# Questions for a three-helix minibinder on a zinc-ribbon protein

The target is a DUF2116 family Zn-ribbon domain-containing protein from Bacteroidota. The binder is a 65-residue minibinder: three helices joined by loops, with F11 in the first loop and residues 32 to 35 in the second. Every structure and every binding outcome here is computed, not measured, and may be wrong.

Target: MEPATTRPCLACGKPVKGRIDKKFCDDYCRNVYNNQTKLDESTLVRQIINTLKKNRRILADFLGDKGITKVAKTKLLQAGFQFSYHTHQYVNQKGDIYFFCFEYGYLPLESDWYLLVKRKEEKKEQ

Starting design: MTVFEELYRRFGPSAAFPLFERLLEELREDGIEVSPEDIDAFEEFARRNGLDEAYRRFLKRYRRS

How does the starting design sit? The model finds no placement on the target that can be trusted, so its contacts cannot be read residue by residue. It is the first template, and each step mutates the best design so far.

## The middle helix and its neighbours

Problem: R22 and E26 lie on helix 2, and V34 lies in the loop after it. Does R22A/E26F/V34T make this a weaker predicted binder of the target?

Solution: Yes, weaker by prediction, so the template stays. Neither design has a trustworthy placement, so no contact explains the drop. The step removes two charges and adds an aromatic ring, but it cannot say which mutation matters.

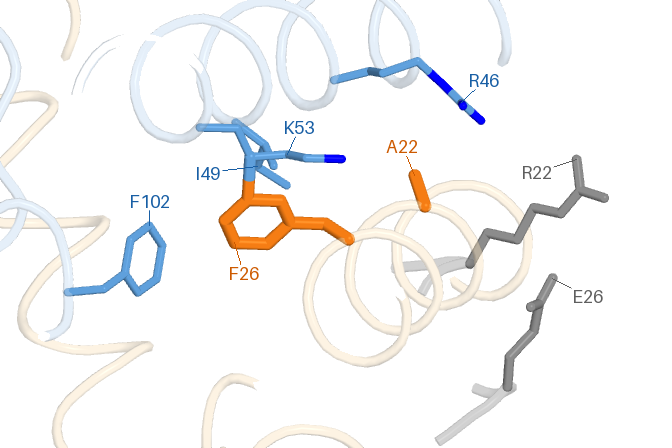
Close-up of E26F and R22A, with the old side chains gray, the new ones orange and target residues R46, I49, K53 and F102 blue; the old binder is laid onto the new pose. These views use one predicted model apiece and draw its polar contacts as dashes; only those that persist from model to model count as bonds in the text.

Problem: L23 and E26 are on helix 2, and S35 is in the following loop. Is the L23I/E26D/S35N variant predicted to bind worse than the template?

Solution: Yes, worse in the model, and the template is kept. All three swaps are conservative: leucine for its isomer, one acid for a shorter one, one small polar residue for another. The placement is unsettled before and after, so the cause stays open.

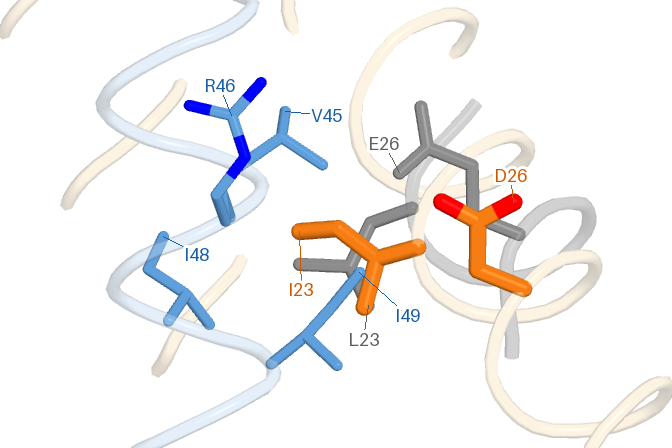
Close-up of L23I and E26D, with target residues V45, R46, I48 and I49.

Problem: E26 on helix 2 is now mutated alone, swapping a negative charge for a positive one. Up, down, or flat: predicted binding after E26K?

Solution: Down, so E26 remains in the template. With no reliable contacts on either side, only a tentative reason is possible: lysine may sit poorly near positively charged target residues, if the helix lies close to any.

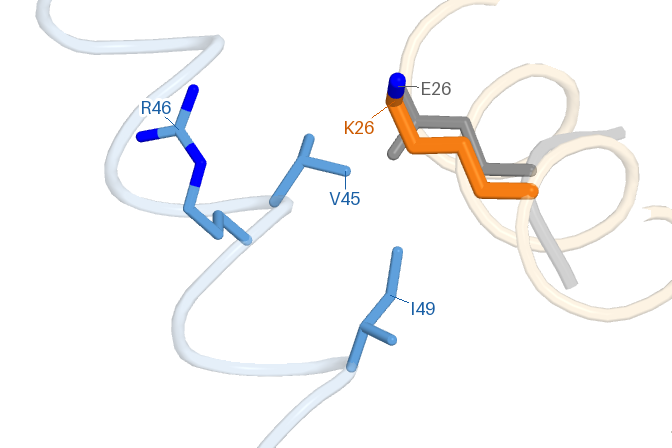
Close-up of E26K, with target residues V45, R46 and I49.

Problem: This step touches all three helices: R10 on helix 1, L19 on helix 2 and F42 on helix 3. Does R10A/L19R/F42H make the binder a weaker one, by prediction?

Solution: Yes, weaker, and the template is unchanged. Two hydrophobic side chains become more polar and one arginine is cut to a methyl group. Any of these could hurt, but neither placement is clear enough to separate them.

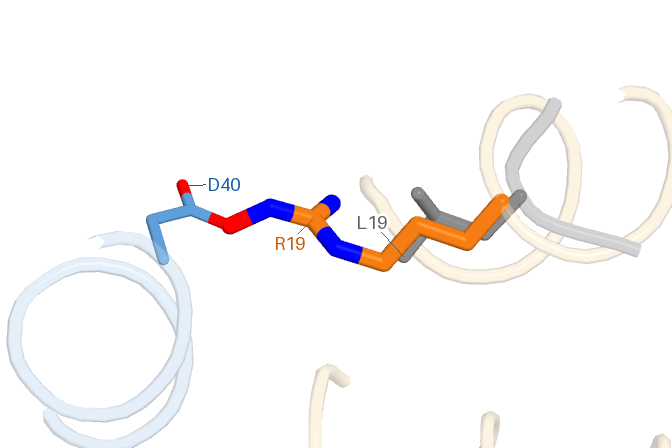
Close-up of L19R, with target residue D40 and the old binder laid onto the new pose.

Problem: L23 on helix 2 is mutated by itself, from a greasy side chain to a long charged one. Is the L23R variant predicted to bind worse than the template?

Solution: Yes, worse, so L23 stays. The contacts are unresolved in both designs. The likeliest reading is that this position prefers a nonpolar side chain, and arginine brings a charge that is costly to bury.

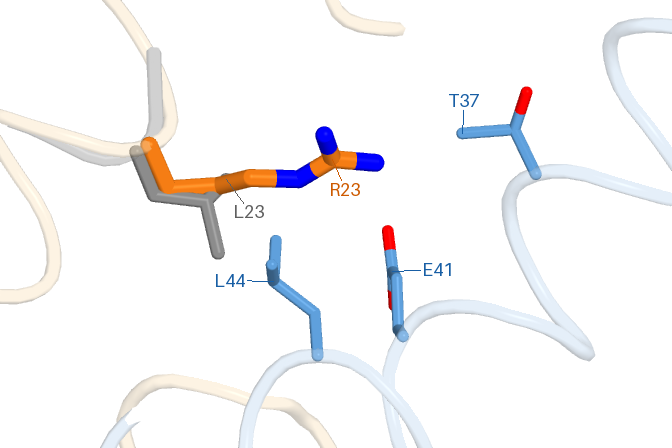
Close-up of L23R, with target residues T37, E41 and L44 and the old binder laid onto the new pose.

## The first loop and the N-terminal end

Problem: F11 sits in the loop between helices 1 and 2. Up, down, or flat: predicted binding after F11L?

Solution: Down, and F11 is retained. Leucine is still hydrophobic, so lost greasiness is a poor explanation; the missing aromatic ring is a better guess. No dependable contact is available to confirm it.

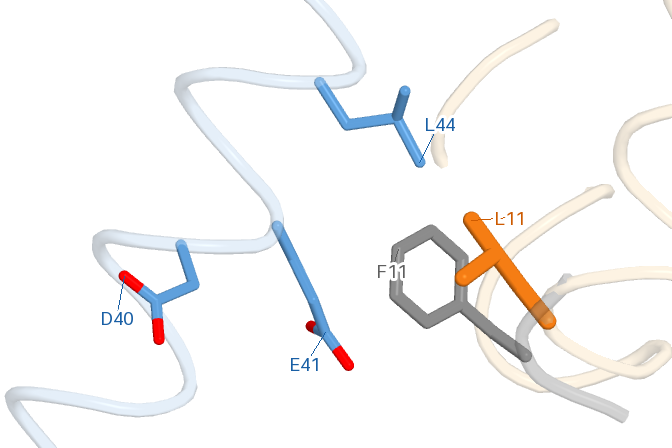
Close-up of F11L, with target residues D40, E41 and L44.

Problem: The same loop position now receives a longer, more flexible hydrophobic side chain. Does F11M make the binder a weaker one, by prediction?

Solution: Yes, weaker, and the template still carries F11. Methionine also lacks the ring, which fits the idea that a flat, rigid aromatic suits this spot. The placement remains unresolved, so this is only an inference.

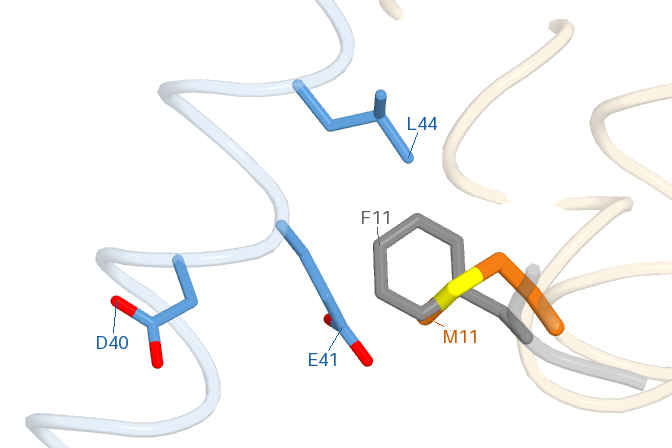
Close-up of F11M, with target residues D40, E41 and L44.

Problem: E6 is on helix 1, F11 in the first loop and D30 near the end of helix 2. Is the E6Q/F11H/D30L variant predicted to bind worse than the template?

Solution: Yes, worse, and none of the three is kept. Two negative charges vanish and a phenylalanine becomes a more polar ring. The modelled contacts are not settled enough to assign blame.

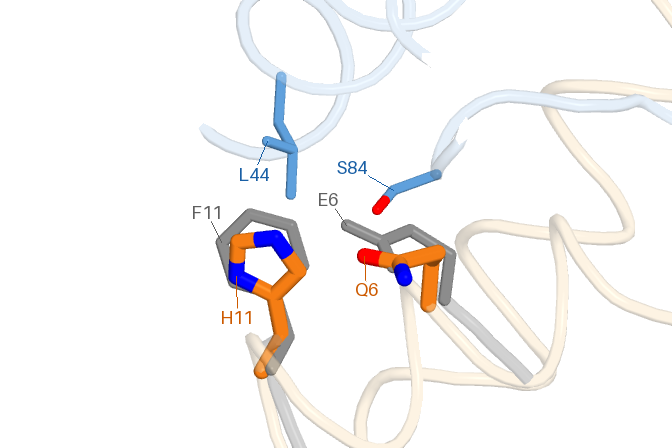
Close-up of F11H and E6Q, with target residues L44 and S84 and the old binder laid onto the new pose.

Problem: M1 is the first residue, in the short stretch before helix 1. Up, down, or flat: predicted binding after M1Y?

Solution: Down, so M1 stays. Tyrosine is bulkier and carries a hydroxyl group, which may fit less well than methionine's flexible chain. With no settled placement for either design, the contacts do not explain the result.

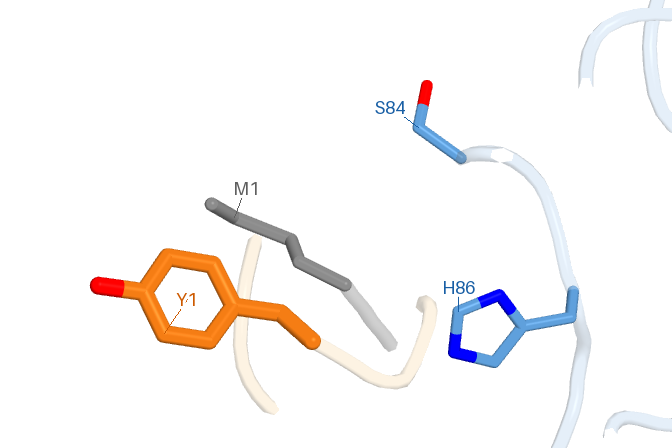
Close-up of M1Y, with target residues S84 and H86.

Problem: V3 is on helix 1, L23 on helix 2 and I32 in the loop after helix 2. Does V3I/L23V/I32L make the binder a weaker one, by prediction?

Solution: No, a stronger one, and all three mutations enter the template. The model now settles on a placement. I3 rests against target I48 and L52, V23 against V45, and L32 against K53, R56 and F102. The reshaped nonpolar side chains may fit this surface better, but the credit belongs to the set, not to any one mutation.

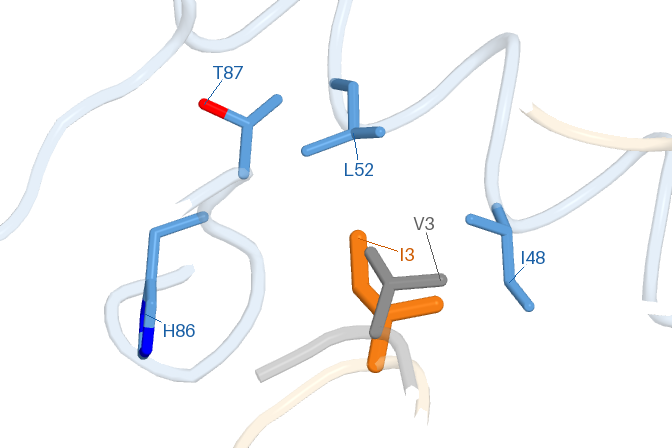
Close-up of V3I, with target residues I48, L52, H86 and T87.

Problem: E6 on helix 1 faces the site but makes no lasting contact with the target. Is the E6R variant predicted to bind worse than the template?

Solution: No, far better, and R6 joins the template. Its side chain lies against target I48 and Y85, hydrogen-bonds to the backbone of S84, and hydrogen-bonds to Y85. The backbones of binder M1 and target S84 also pair. Arginine's length and several hydrogen-bonding groups probably let it reach what glutamate does not.

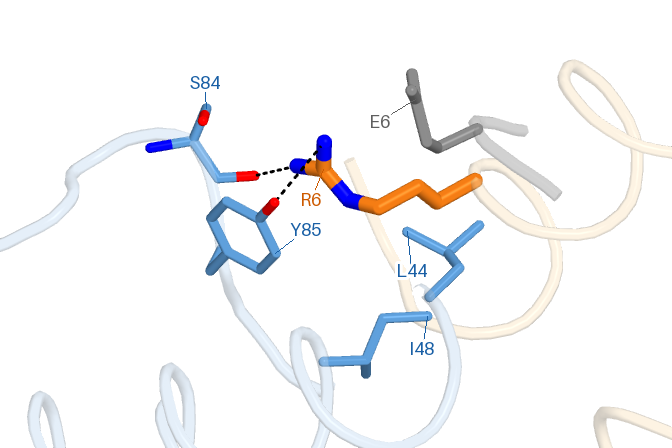
Close-up of E6R, with target residues L44, I48, S84 and Y85.

## Across the three helices

Problem: T2, before helix 1, lies loosely near target H86, T87 and H88. On helix 2, L19 contacts E41, and L27 contacts I49 and F102. Up, down, or flat: predicted binding after T2A/L19A/L27Y?

Solution: Down, by a large margin, and the template stands. The trusted placement disappears, taking those contacts with it. Trimming L19 and putting a polar hydroxyl at L27 could both weaken the nonpolar contact, but the mutations are not separated.

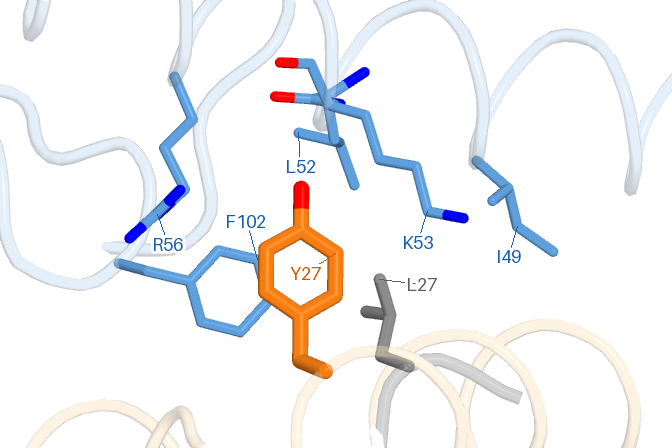
Close-up of L27Y, with target residues I49, L52, K53, R56 and F102.

Problem: I3 and L7 on helix 1 press on the target's helix, I3 at I48 and L52, L7 at L44 and I48. L32, in the second loop, meets K53, R56 and F102. Does I3L/L7K/L32R make the binder a weaker one, by prediction?

Solution: Yes, much weaker, so all three originals remain. The model loses its reliable placement. Charge is the likely problem: L7K puts it against leucine and isoleucine, and L32R puts it beside the target's own positive K53 and R56. The share of each mutation is unknown.

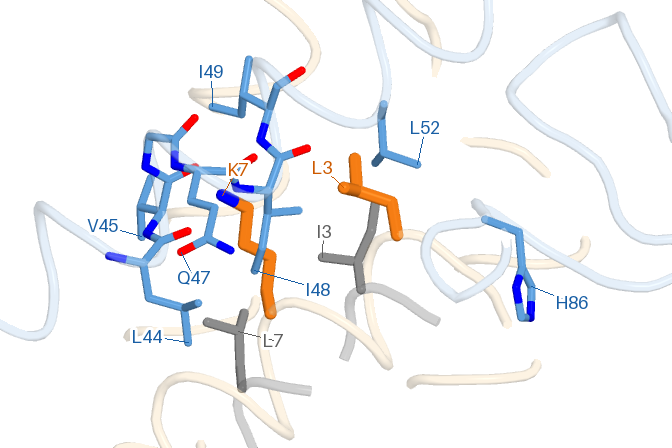
Close-up of I3L and L7K, laid onto the earlier design's pose, with target residues L44, V45, R46, Q47, I48, I49, L52 and H86.

Problem: D38 on helix 3 sits against T87 and H88 on a target strand. Is the D38G variant predicted to bind worse than the template?

Solution: No, it is better, and G38 enters the template. The contact at T87 and H88 thins to a light touch, while binder L19 gains one with target V45. Removing a charged side chain may ease the fit, but the contacts explain the gain only in part.

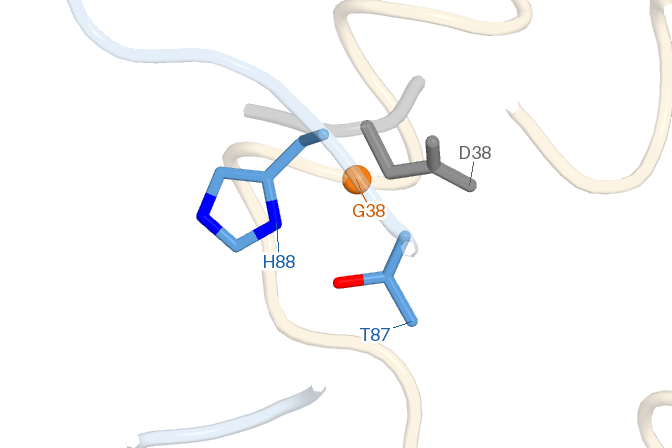
Close-up of D38G, with target residues T87 and H88.

Problem: L7 on helix 1, which fits against target L44 and I48, is now mutated alone. Up, down, or flat: predicted binding after L7S?

Solution: Down, and steeply, so L7 stays. The dependable placement is lost along with both contacts. Serine is small and polar, so it probably cannot fill the space leucine occupies between these hydrophobic residues.

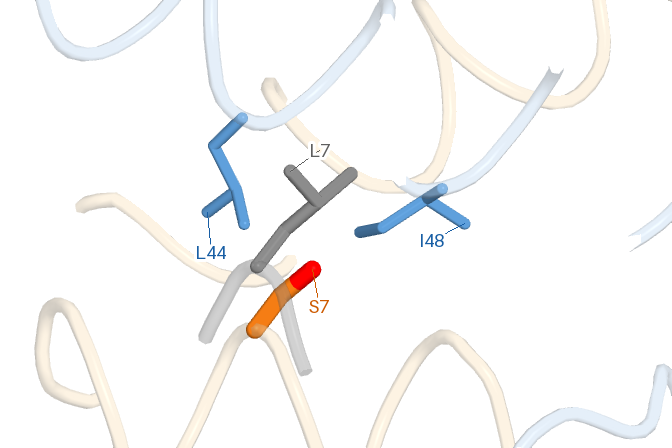
Close-up of L7S, with target residues L44 and I48.

## The second loop and the first

Problem: V34, in the loop after helix 2, only grazes target F102. Does V34F make the binder a weaker one, by prediction?

Solution: No, predicted binding is about unchanged, and the template keeps V34. F34 reaches L52, T87 and F102, and V23 gains I48. However, M1 loses its backbone pairing with S84, and R6 loses contact with L44. The gains and losses may simply offset each other.

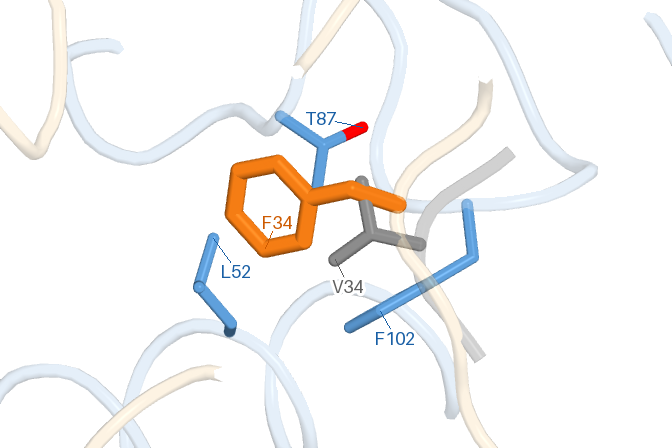
Close-up of V34F, with target residues L52, T87 and F102.

Problem: D30, near the end of helix 2, forms a salt bridge with target K53. Is the D30E variant predicted to bind worse than the template?

Solution: No, the two are comparable, and D30 is kept. E30 holds the bridge to K53, lies against that lysine and adds a salt bridge to R46. The negative charge is preserved, which probably matters more than the extra length.

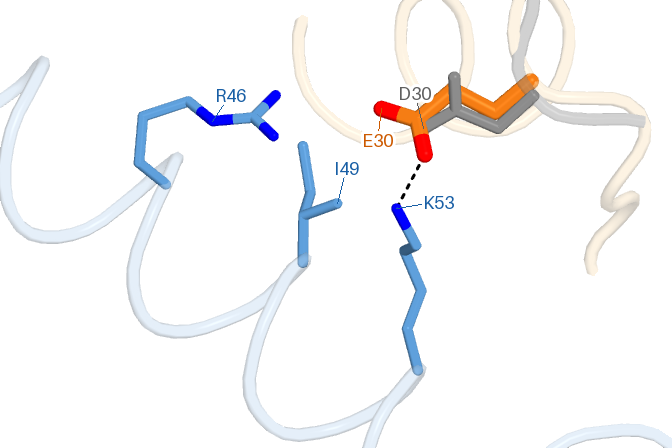
Close-up of D30E, with target residues R46, I49 and K53.

Problem: E33, in the loop after helix 2, has only a faint contact with target F102. Up, down, or flat: predicted binding after E33T?

Solution: Flat, and E33 stays in the template. T33 has the same faint contact with F102. A side chain this marginal to the interface likely has little to gain or lose.

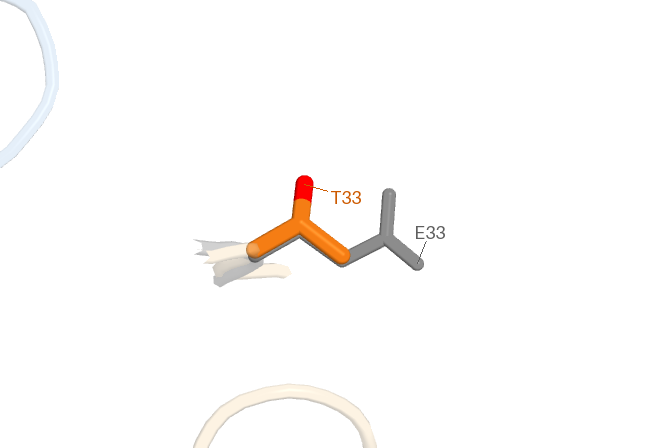
Close-up of E33T, where no target residue is close enough to be drawn.

Problem: F11, in the first loop, now has readable contacts: target D40, E41 and L44. Does F11H, on its own, make the binder a weaker one, by prediction?

Solution: Yes, far weaker, so F11 remains. H11 keeps L44 but loses D40 and E41. Elsewhere R6 lets go of L44, V23 of I49 and E37 of H88, while S35 gains a hydrogen bond to H88. Histidine is smaller and more polar, so it probably fills this spot less well.

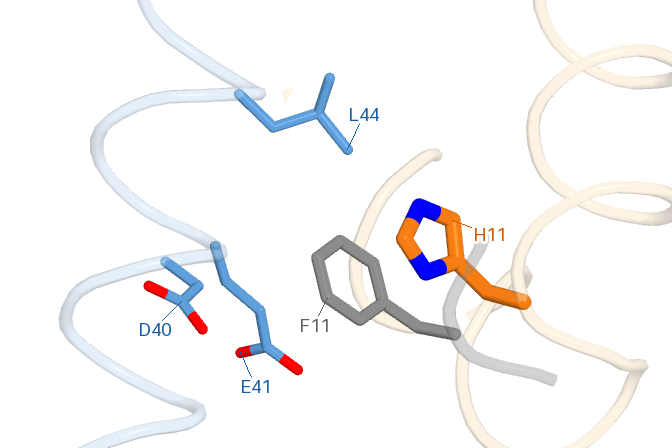
Close-up of F11H, with target residues D40, E41 and L44.

The best design is the template carrying V3I, L23V, I32L, E6R and D38G. It is predicted to bind far better than the starting design, with a confidently modelled interface.

Final design: MTIFERLYRRFGPSAAFPLFERVLEELREDGLEVSPEGIDAFEEFARRNGLDEAYRRFLKRYRRS

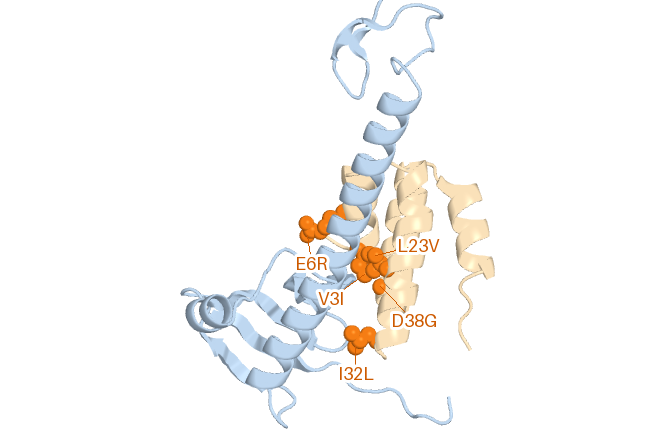
The whole final complex, with the target pale blue, the binder pale orange and the side chains that differ from the start shown as orange spheres.

## What this target wants from a binder

The predictions favor a nonpolar helix 1 face against the target's L44, I48 and L52. Leucine at position 7 has the clearest support: serine alone is costly. Isoleucine at 3 works in the final design, though it is tested only in combinations.

At position 6 they favor arginine, which touches L44, I48 and Y85 and hydrogen-bonds to the backbone of S84. At position 11 they favor phenylalanine beside D40, E41 and L44; leucine, methionine and histidine each do worse alone.

On helix 2, the predictions favor nonpolar residues at 19, 23 and 27, near V45, I49 and F102. Arginine at 23 is unfavorable alone; the evidence at 19 and 27 comes from combinations. E26 is best left as it is, since lysine alone does worse. An acid at 30, aspartate or glutamate, suits K53.

In the second loop, leucine at 32 fits beside K53, R56 and F102, though it too is tested only in groups. Positions 33 and 34 look tolerant. On helix 3, glycine is favored over aspartate at 38, for reasons the contacts leave partly open.

What to avoid, on these predictions, is a polar or charged side chain in place of L7, and an added positive charge at 23 or 26.